The target is a DUF6916 domain-containing protein from Ilumatobacter sp.

Target sequence: MEHEDVTPEAFEAVVETEFTLPLADGGTYAVALASCTRLTATPGAPRAEPFTLLFDGPPGPHLPQGTFTFTHATLGDVTIFVVPLGPGPDGRHRYEAVFN

Starting minibinder sequence: QRYYDLNGHPSEIEALVVFDPDGNILYEHNPEEISDEILEKARKLVEEYRKKGLERAYIFITEEGDAYALIIQEDNILLYKLLRERRR

Structure prediction before any mutation:
């Protein structure tokens, strides 16, 4: 995914689809994009159209805070800084990615 | 002076505090880098925005040369202390 193609529209189009991360041990970690939410920004904010992504991951092991390159079927490789939010109501780990 | 965005180019933060709408801490990274004054300002801004019905907002805060991103979500609030452009 090219830098100039990082828009809220691009992610809105792929809500409820899977993003996968190759792991160092040869396995993969899969998360599903649960939502893309546009934000109202204050003056002076660097991004004209800020938004956040919410990802649902599996229960059990979770990702630390960090920048990861996920693979997506239509977007290609997407590099995203994520923050773990802990397990949601269903026990699955969730992550927030803020595009500010 | 420019600040790095979290998801644009090298995304490094100095600190992060995540809390739920009741104020319980959910996650912390280097929380000592965020002053009590900034935490109080953040809590007041959250209250103000929720009172307006704005449950999803990005608030950019500049204080004494430091920059912060306050992200208000339905189930959580994220407060980031951002690195300046030249930073580690």
């Amino acid at each position: 995914m090219e830098h100039e193609d990082v828009t809220p529209e691009a992610f809105e189009a792929v809500v409820e689809t899977e993003f996968t991360l190759p792991l160092a041990d040869g396995g993969t970690y899969a998360v599903a994009l649960a939502s893309c939410t546009r934000l109202t920004a204050t003056p002076g904010a660097p991004r004209a159209e800020p938004f956040t992504l919410l990802f649902d991951g599996p229960p059990g092991p979770h990702l630390p805070q960090g920048t990861f390159t996920f693979t997506h079927a239509t977007l290609g490789d997407v590099t995203i800084f994520v923050v773990p939010l802990g397990p949601g109501p269903d026990g699955r780990h969730r992550y927030e990615a803020v595009f500010n | 002076q420019r600040y790095y965005d979290l998801n644009g180019h090298p995304s490094e933060i100095e600190a992060l505090v995540v809390f739920d709408p009741d104020g319980n801490i959910l996650y912390e990274h280097n929380p000592e880098e965020i002053s009590d004054e900034i935490l109080e300002k953040a809590r007041k801004l959250v209250e103000e925005y929720r009172k307006k019905g704005l449950e999803r907002a990005y608030i950019f805060i500049t204080e004494e040369g430091d920059a912060y991103a306050l992200i208000i979500q339905e189930d959580n609030i994220l407060l980031y202390k951002l690195l300046r452009e030249r930073r580690r």

All structures and binding effects described here are computed rather than measured.

The first variant has isoleucine in place of Tyr58, a binder strand residue that packs against the target's Leu39, Ala41, Ala45, Pro50 and Asn100 and pairs its backbone with Thr40 and Thr42. Against the starting design, the initial reference, it loses heavily on predicted affinity. No reliable bound arrangement emerges. A short, branched side chain probably cannot span the surface that tyrosine covers.

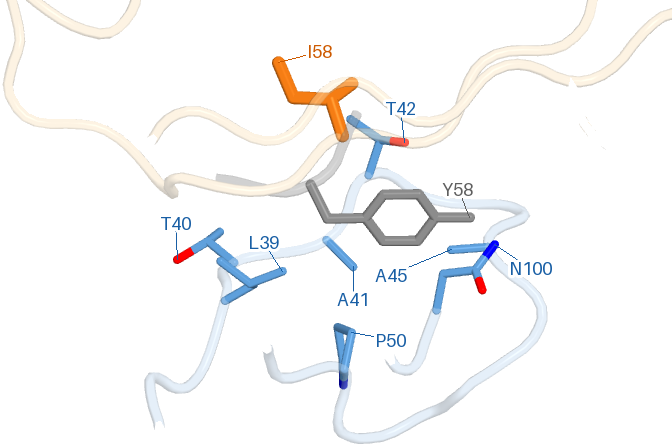
Isoleucine (new side chain, orange) in place of Tyr58 (old side chain, gray), overlaid on the earlier pose, with target residues including Leu39, Pro50 and Asn100 in blue. Only one of the repeated predictions is pictured each time, with dashes for its possible hydrogen bonds; only those that persist from model to model count as bonds in the text.

The next variant carries glutamate in place of the binder's Gln73, which hydrogen-bonds to the target's Glu96. Predicted binding is greatly diminished, and the complex cannot be modelled with confidence. Replacing the amide with a carboxylate removes a hydrogen-bond donor and probably brings two negative charges together.

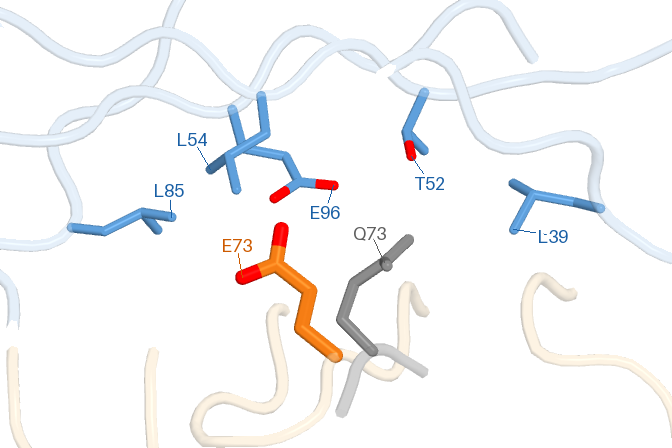
Glutamate in place of Gln73, overlaid on the earlier pose, with the target's Thr52, Leu54 and Glu96.

Arginine in place of the binder's Asn76 alters a strand residue that only grazes the target's Leu85 and Glu96. Predicted recognition of the target improves, and this variant becomes the reference. Arg76 packs against the target's Leu54 and forms a salt bridge with Glu96. Its reach and charge appear to outweigh the nearby positive charge of the target's Arg94.

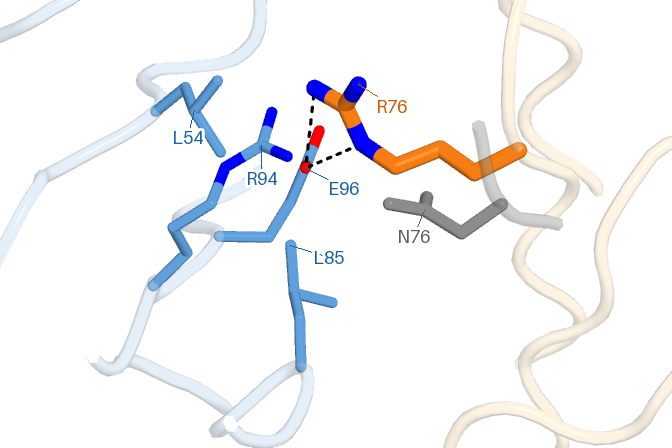
Arginine in place of Asn76, with the target's Leu54, Leu85, Arg94 and Glu96.

Four binder mutations then come together: phenylalanine in place of Tyr4, glutamine in place of Asn7, asparagine in place of His29 and valine in place of Ile71. Tyr4 makes a backbone hydrogen bond to the target's Asn100, while Asn7 bonds to the backbone of target residues Phe81 and Val98 and packs against Phe81 and Phe99. His29 rests on the target's Gln65, and Ile71 on Leu39 and Val98.

The combination is predicted to be strongly favorable for binding, and all four mutations enter the reference. The replacements keep these contacts, and Asn29 adds a hydrogen bond to the target's Gln65, against which the binder's Tyr27 now packs instead of Ile13. A better fit around Gln65 may contribute, but no single mutation can be credited.

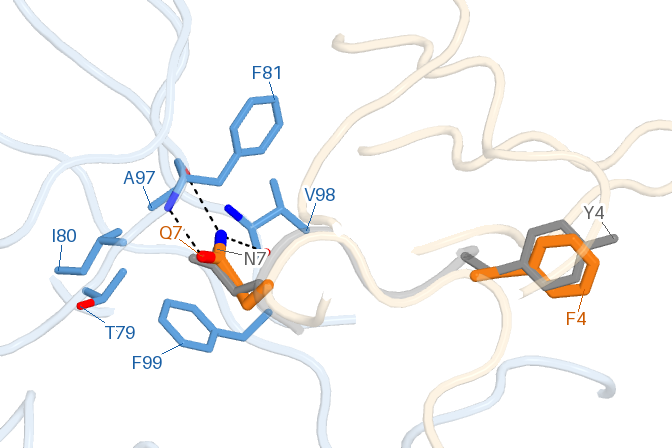
Glutamine in place of Asn7 and phenylalanine in place of Tyr4, with the target's Phe81, Val98 and Phe99.

Alanine in place of Ile59 shortens a binder strand residue that packs against the target's Thr42. With this mutation, the binder is expected to hold the target less well, so the reference stands. Ala59 scarcely reaches Thr42, suggesting that a methyl group offers too little nonpolar surface here.

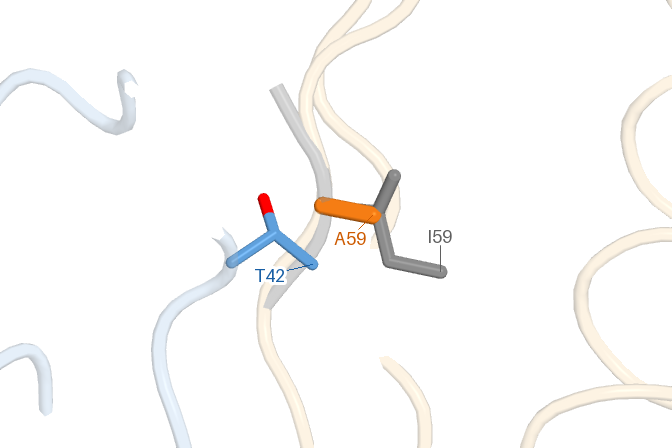
Alanine in place of Ile59, with the target's Thr42.

Another variant combines asparagine in place of Gln7, histidine in place of Asn29, arginine in place of Gln73 and histidine in place of Arg76. In the reference, Gln7 bonds to the target's backbone at Phe81 and Val98, and Asn29 bonds to its Gln65. Gln73 and Arg76 both engage the target's Glu96, with Arg76 also packing against Leu54 and Leu85.

This variant falls far behind the reference in predicted affinity. Arg73 takes over the salt bridge and His76 hydrogen-bonds to Glu96, but the binder shifts. Asn7 leaves its usual partners for the backbone of the target's Asn100, to which the binder's Phe4 and Leu6 lose their bonds. Disturbance of this loop may explain the loss, although the responsible mutation is not isolated.

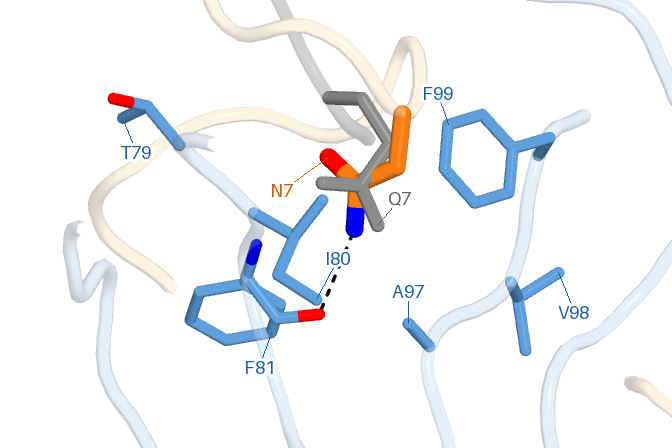
Asparagine in place of Gln7, with the target's Phe81, Val98 and Phe99.

A different set comprises tyrosine in place of Phe4, asparagine in place of Gln7, tyrosine in place of Ala57 and valine in place of Ile59. On the target, Phe4 bonds to Asn100, Gln7 bonds to Phe81 and Val98, Ala57 brushes Leu39 and Thr40, and Ile59 packs against Thr42.

Predicted binding is roughly preserved, and the reference is kept. Tyr4, Asn7 and Val59 reproduce the earlier contacts, while Tyr57 packs against the target's Thr40. The conservative substitutions seem tolerable, though opposing effects could cancel. Asn7 alone is therefore unlikely to account for the preceding loss.

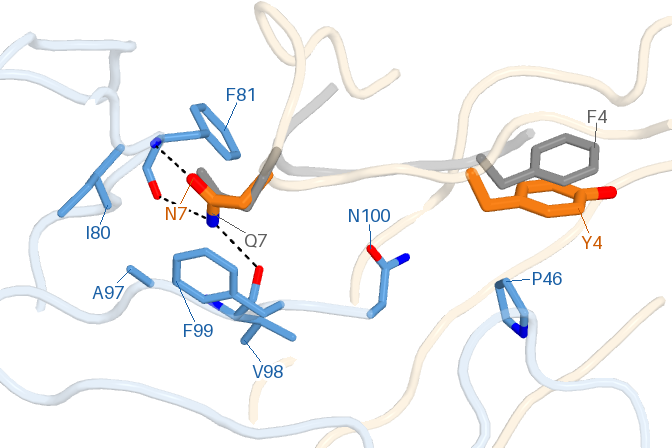
Asparagine in place of Gln7 and tyrosine in place of Phe4, with the target's Phe81, Val98 and Asn100.

The following variant has isoleucine in place of both Ala57 and Val71, and asparagine in place of both Gln73 and Arg76. Ala57 lies lightly against the target's Leu39 and Thr40, Val71 packs against Leu39 and Val98, and Gln73 and Arg76 share Glu96 as a partner.

Predicted recognition is much poorer than in the reference. Ile57 packs against the target's Leu39, Pro50 and Asn100, while Ile71 keeps only Val98. Both asparagines hydrogen-bond to Glu96, but the salt bridge and the packing against Leu54 and Leu85 disappear. Losing Arg76 probably contributes, given its earlier benefit, but the effects cannot be separated.

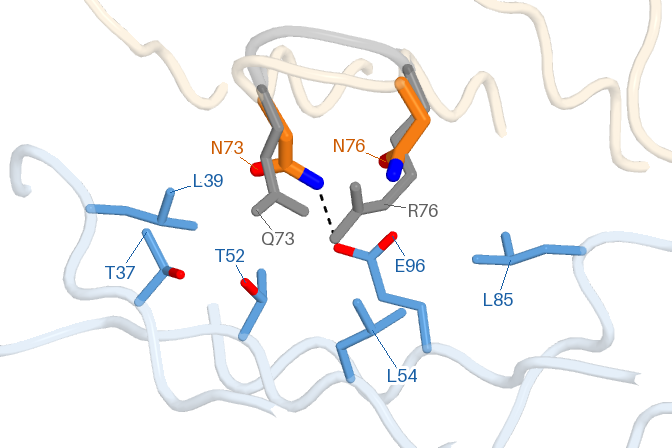
Asparagine in place of Arg76 and of Gln73, with the target's Leu54, Leu85 and Glu96.

Valine in place of the binder's Gln73 replaces the amide that hydrogen-bonds to the target's Glu96. The mutation is predicted to be favorable for binding and is carried into the reference. Val73 packs against the target's Thr37 and Thr52. Threonines offer methyl groups as well as hydroxyls, and this nonpolar contact is apparently worth more than the hydrogen bond, especially with Arg76 already serving Glu96.

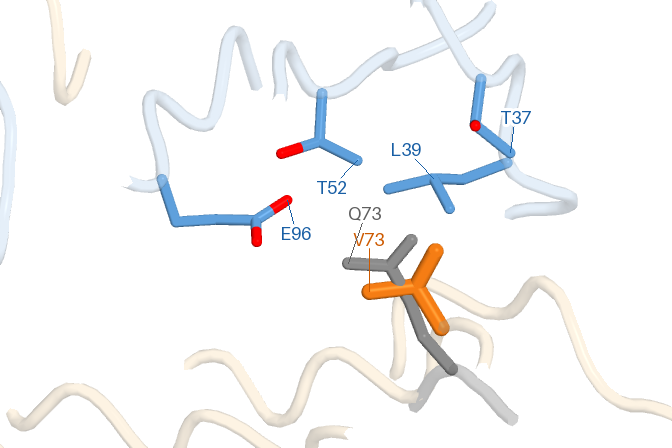
Valine in place of Gln73, with the target's Thr37, Thr52 and Glu96.

Phenylalanine in place of Tyr58 removes the hydroxyl from a binder residue that, besides its broad packing and backbone pairing, now hydrogen-bonds to the target's Asn100. The resulting binder is expected to bind less well than the reference. Phe58 retains only a faint contact with the target's Thr42, and the neighboring binder residues Arg56 and Ile59 also lose contacts. Together with the isoleucine result, this suggests that both ring and hydroxyl help to seat the strand.

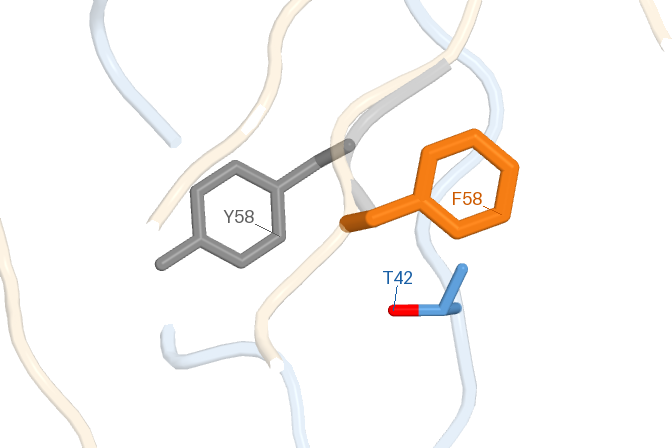
Phenylalanine in place of Tyr58, with the earlier binder overlaid on the new pose and the target's Thr42 shown.

Arginine in place of Ala57 puts a long, charged side chain where the binder just meets the target's Leu39 and Thr40. The variant loses to the reference by a wide margin in predicted affinity. Arg57 hardly touches Thr40, the binder shifts, and the backbone bonds from its Arg56 and Tyr58 to the target's Thr40 and Thr42 are lost. Arginine seems to disturb the strand pairing without finding a charged partner.

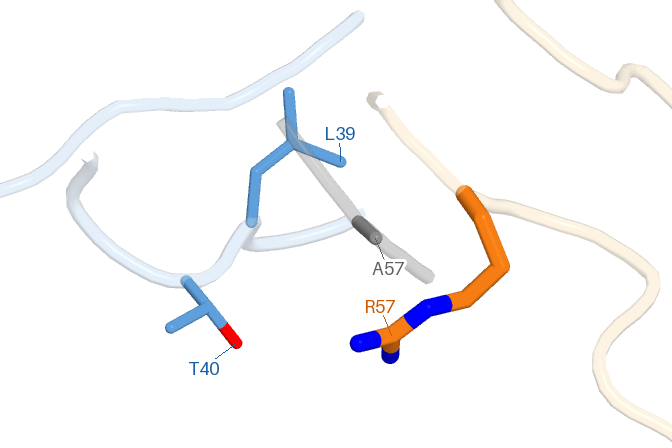
Arginine in place of Ala57, with the target's Leu39 and Thr40.

Proline in place of Ile61 changes a residue farther along the same binder strand, one with no stable target contact. Predicted binding is diminished. Pro61 makes no stable contact either, but the pose moves, and the backbone bond to the target's Thr40 passes from the binder's Arg56 to Glu55. Proline lacks an amide hydrogen and restricts the backbone, so it may distort the strand.

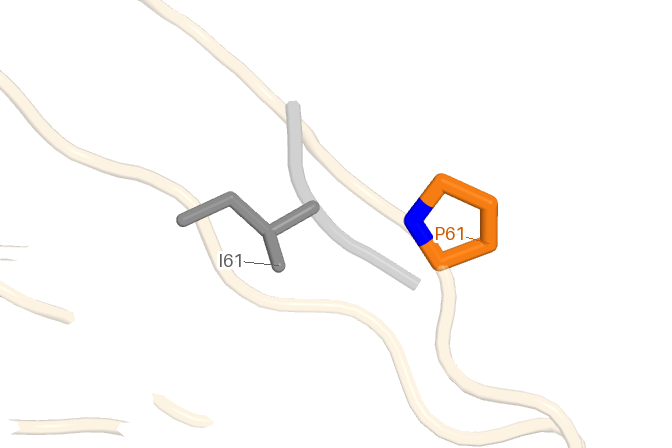
Proline in place of Ile61, with the earlier binder overlaid on the new pose and no target residue near enough to draw.

Leucine in place of the binder's Ala57 returns to the light contact with the target's Leu39 and Thr40. Predicted recognition is far poorer than in the reference. Leu57 packs against Thr40, while the binder's Tyr58 loses contact with the target's Pro50. These small changes do not fully explain so large a loss, and size alone is an insufficient reason, since tyrosine was tolerated here alongside other mutations.

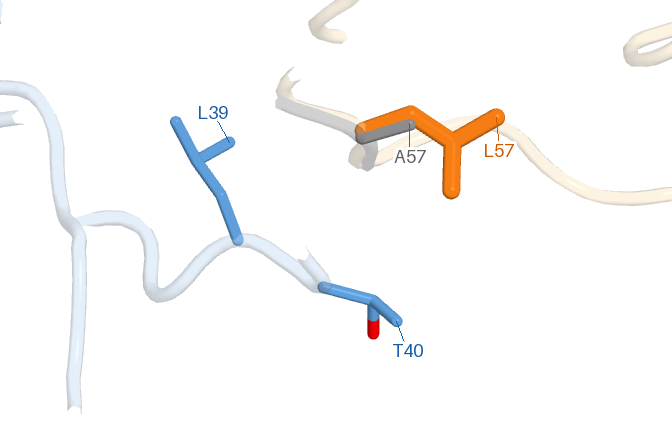
Leucine in place of Ala57, with the target's Leu39 and Thr40.

Isoleucine in place of Arg87 alters the binder's C-terminal tail, which has no persistent contact with the target. The mutation is predicted to be essentially neutral for binding and is not retained. Ile87 also stays clear of the target, so the charge at this position probably matters little.

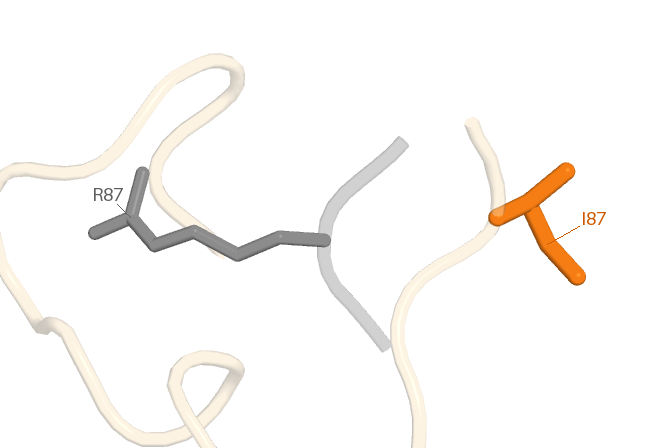
Isoleucine in place of Arg87, with the earlier binder overlaid on the new pose and no target residue in range.

Arginine in place of Val71 changes a binder strand residue that packs against the target's Val98. With arginine here, the binder is expected to bind far less well, and no dependable pose is obtained. A long, charged side chain is probably difficult to bury against this nonpolar patch.

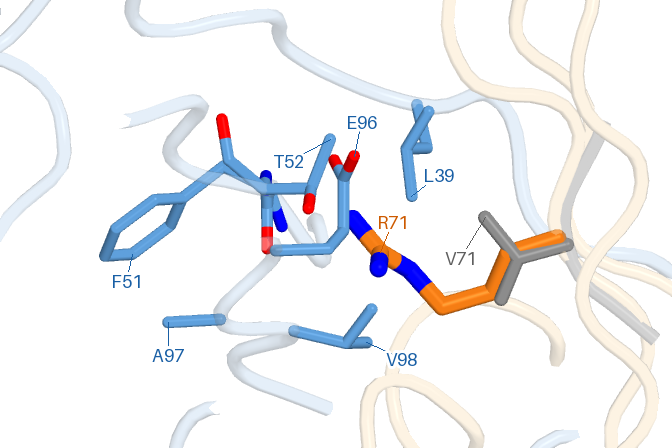
Arginine in place of Val71, overlaid on the earlier pose, with the target's Leu39, Glu96 and Val98.

Serine in place of Tyr49 shortens a residue of the binder's helix that only skims the target's Thr42. Against the reference, the variant loses on predicted affinity. Ser49 has no steady target contact. So slight a change at the interface explains little, and the ring may instead support the binder's own fold.

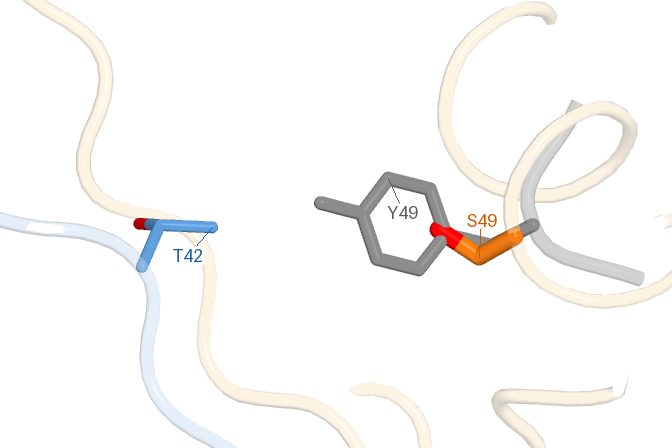
Serine in place of Tyr49, with the target's Thr42.

Tyrosine in place of Phe60 adds a hydroxyl to a binder residue that packs against the target's Ala45 and Pro46 and makes a backbone hydrogen bond to Thr42. Predicted binding is diminished relative to the reference. Tyr60 loses both the packing and the bond, only brushing Thr42. The polar tip may fit poorly against this nonpolar stretch of target loop.

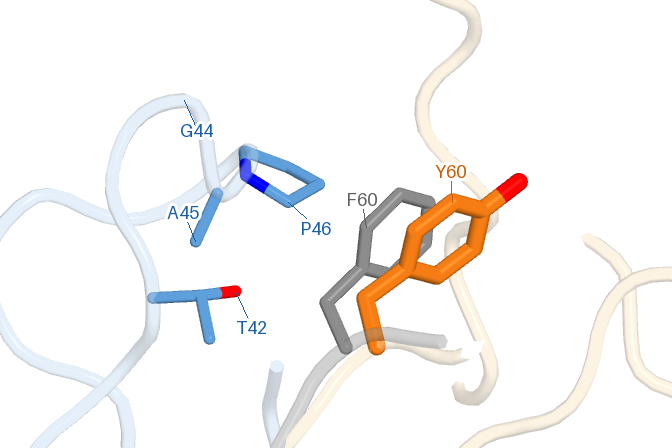
Tyrosine in place of Phe60, with the target's Thr42, Ala45 and Pro46.

Leucine in place of the binder's Arg76 replaces the side chain that packs against the target's Leu54 and Leu85 and pairs with Glu96, close to Arg94. Predicted recognition is poorer than in the reference. Leu76 makes only marginal contacts, and the salt bridge between the binder's Asp75 and the target's Arg94 also disappears. As with asparagine, the shorter, uncharged residue seems unable to supply what arginine does, despite the neighboring target leucines.

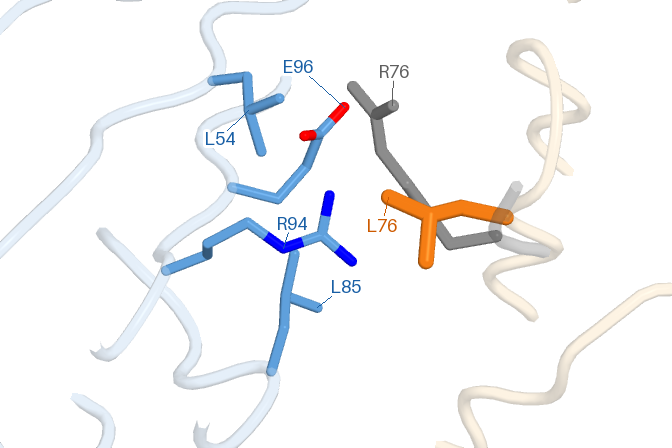
Leucine in place of Arg76, with the target's Leu54, Leu85, Arg94 and Glu96.

Threonine in place of Arg87 puts a small polar residue in the binder's tail, at a position without steady target contact. The mutation is predicted to be about neutral for binding, and the reference is unchanged. Thr87 likewise finds no partner, consistent with this position lying outside the interface.

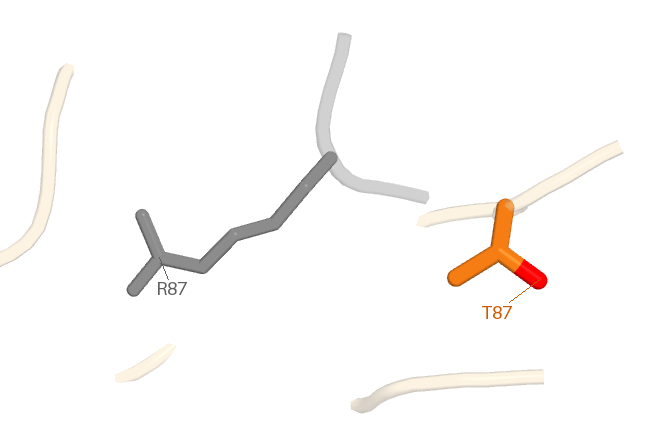
Threonine in place of Arg87, with the earlier binder overlaid on the new pose and no target residue nearby.

The best design overall therefore carries six mutations, giving Phe4, Gln7, Asn29, Val71, Val73 and Arg76. Its interface is modelled with confidence, and it is predicted to bind far better than the starting design.

Final sequence: QRYFDLQGHPSEIEALVVFDPDGNILYENNPEEISDEILEKARKLVEEYRKKGLERAYIFITEEGDAYALVIVEDRILLYKLLRERRR

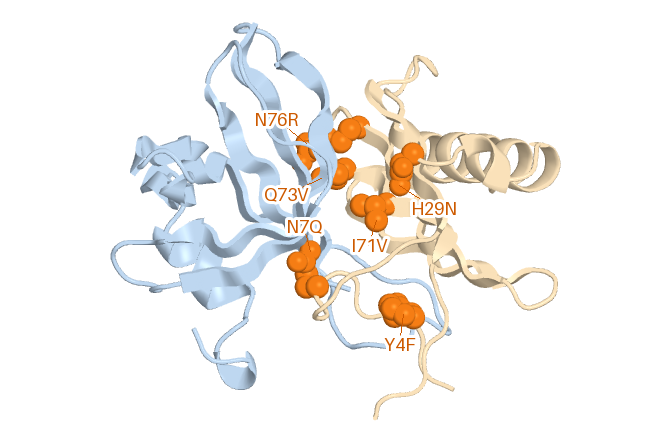
The whole final complex, with the target in pale blue, the binder in pale orange and side chains that differ from the start as orange spheres.

The predictions favor a binder that pairs a strand with the target's backbone at Thr40 and Thr42. That strand does best with tyrosine at position 58, packing broadly and bonding to the target's Asn100, and phenylalanine at 60, against Ala45 and Pro46. Alanine is the safest choice at binder position 57, and a branched nonpolar residue suits 59. The binder's N-terminal loop supplies further hydrogen bonds, including those from an amide at position 7 to the target's backbone at Phe81 and Val98.

Across the target's sheet, the predictions favor compact nonpolar residues at binder positions 71 and 73, facing Val98 and the Thr37 and Thr52 pair respectively, with arginine at 76 to reach Leu54 and Glu96. They disfavor a negative charge at 73, arginine at 71, arginine or leucine at 57, proline at 61 and serine at 49. Even a single hydroxyl, removed at 58 or added at 60, is predicted to weaken binding, whereas position 87 appears free to vary.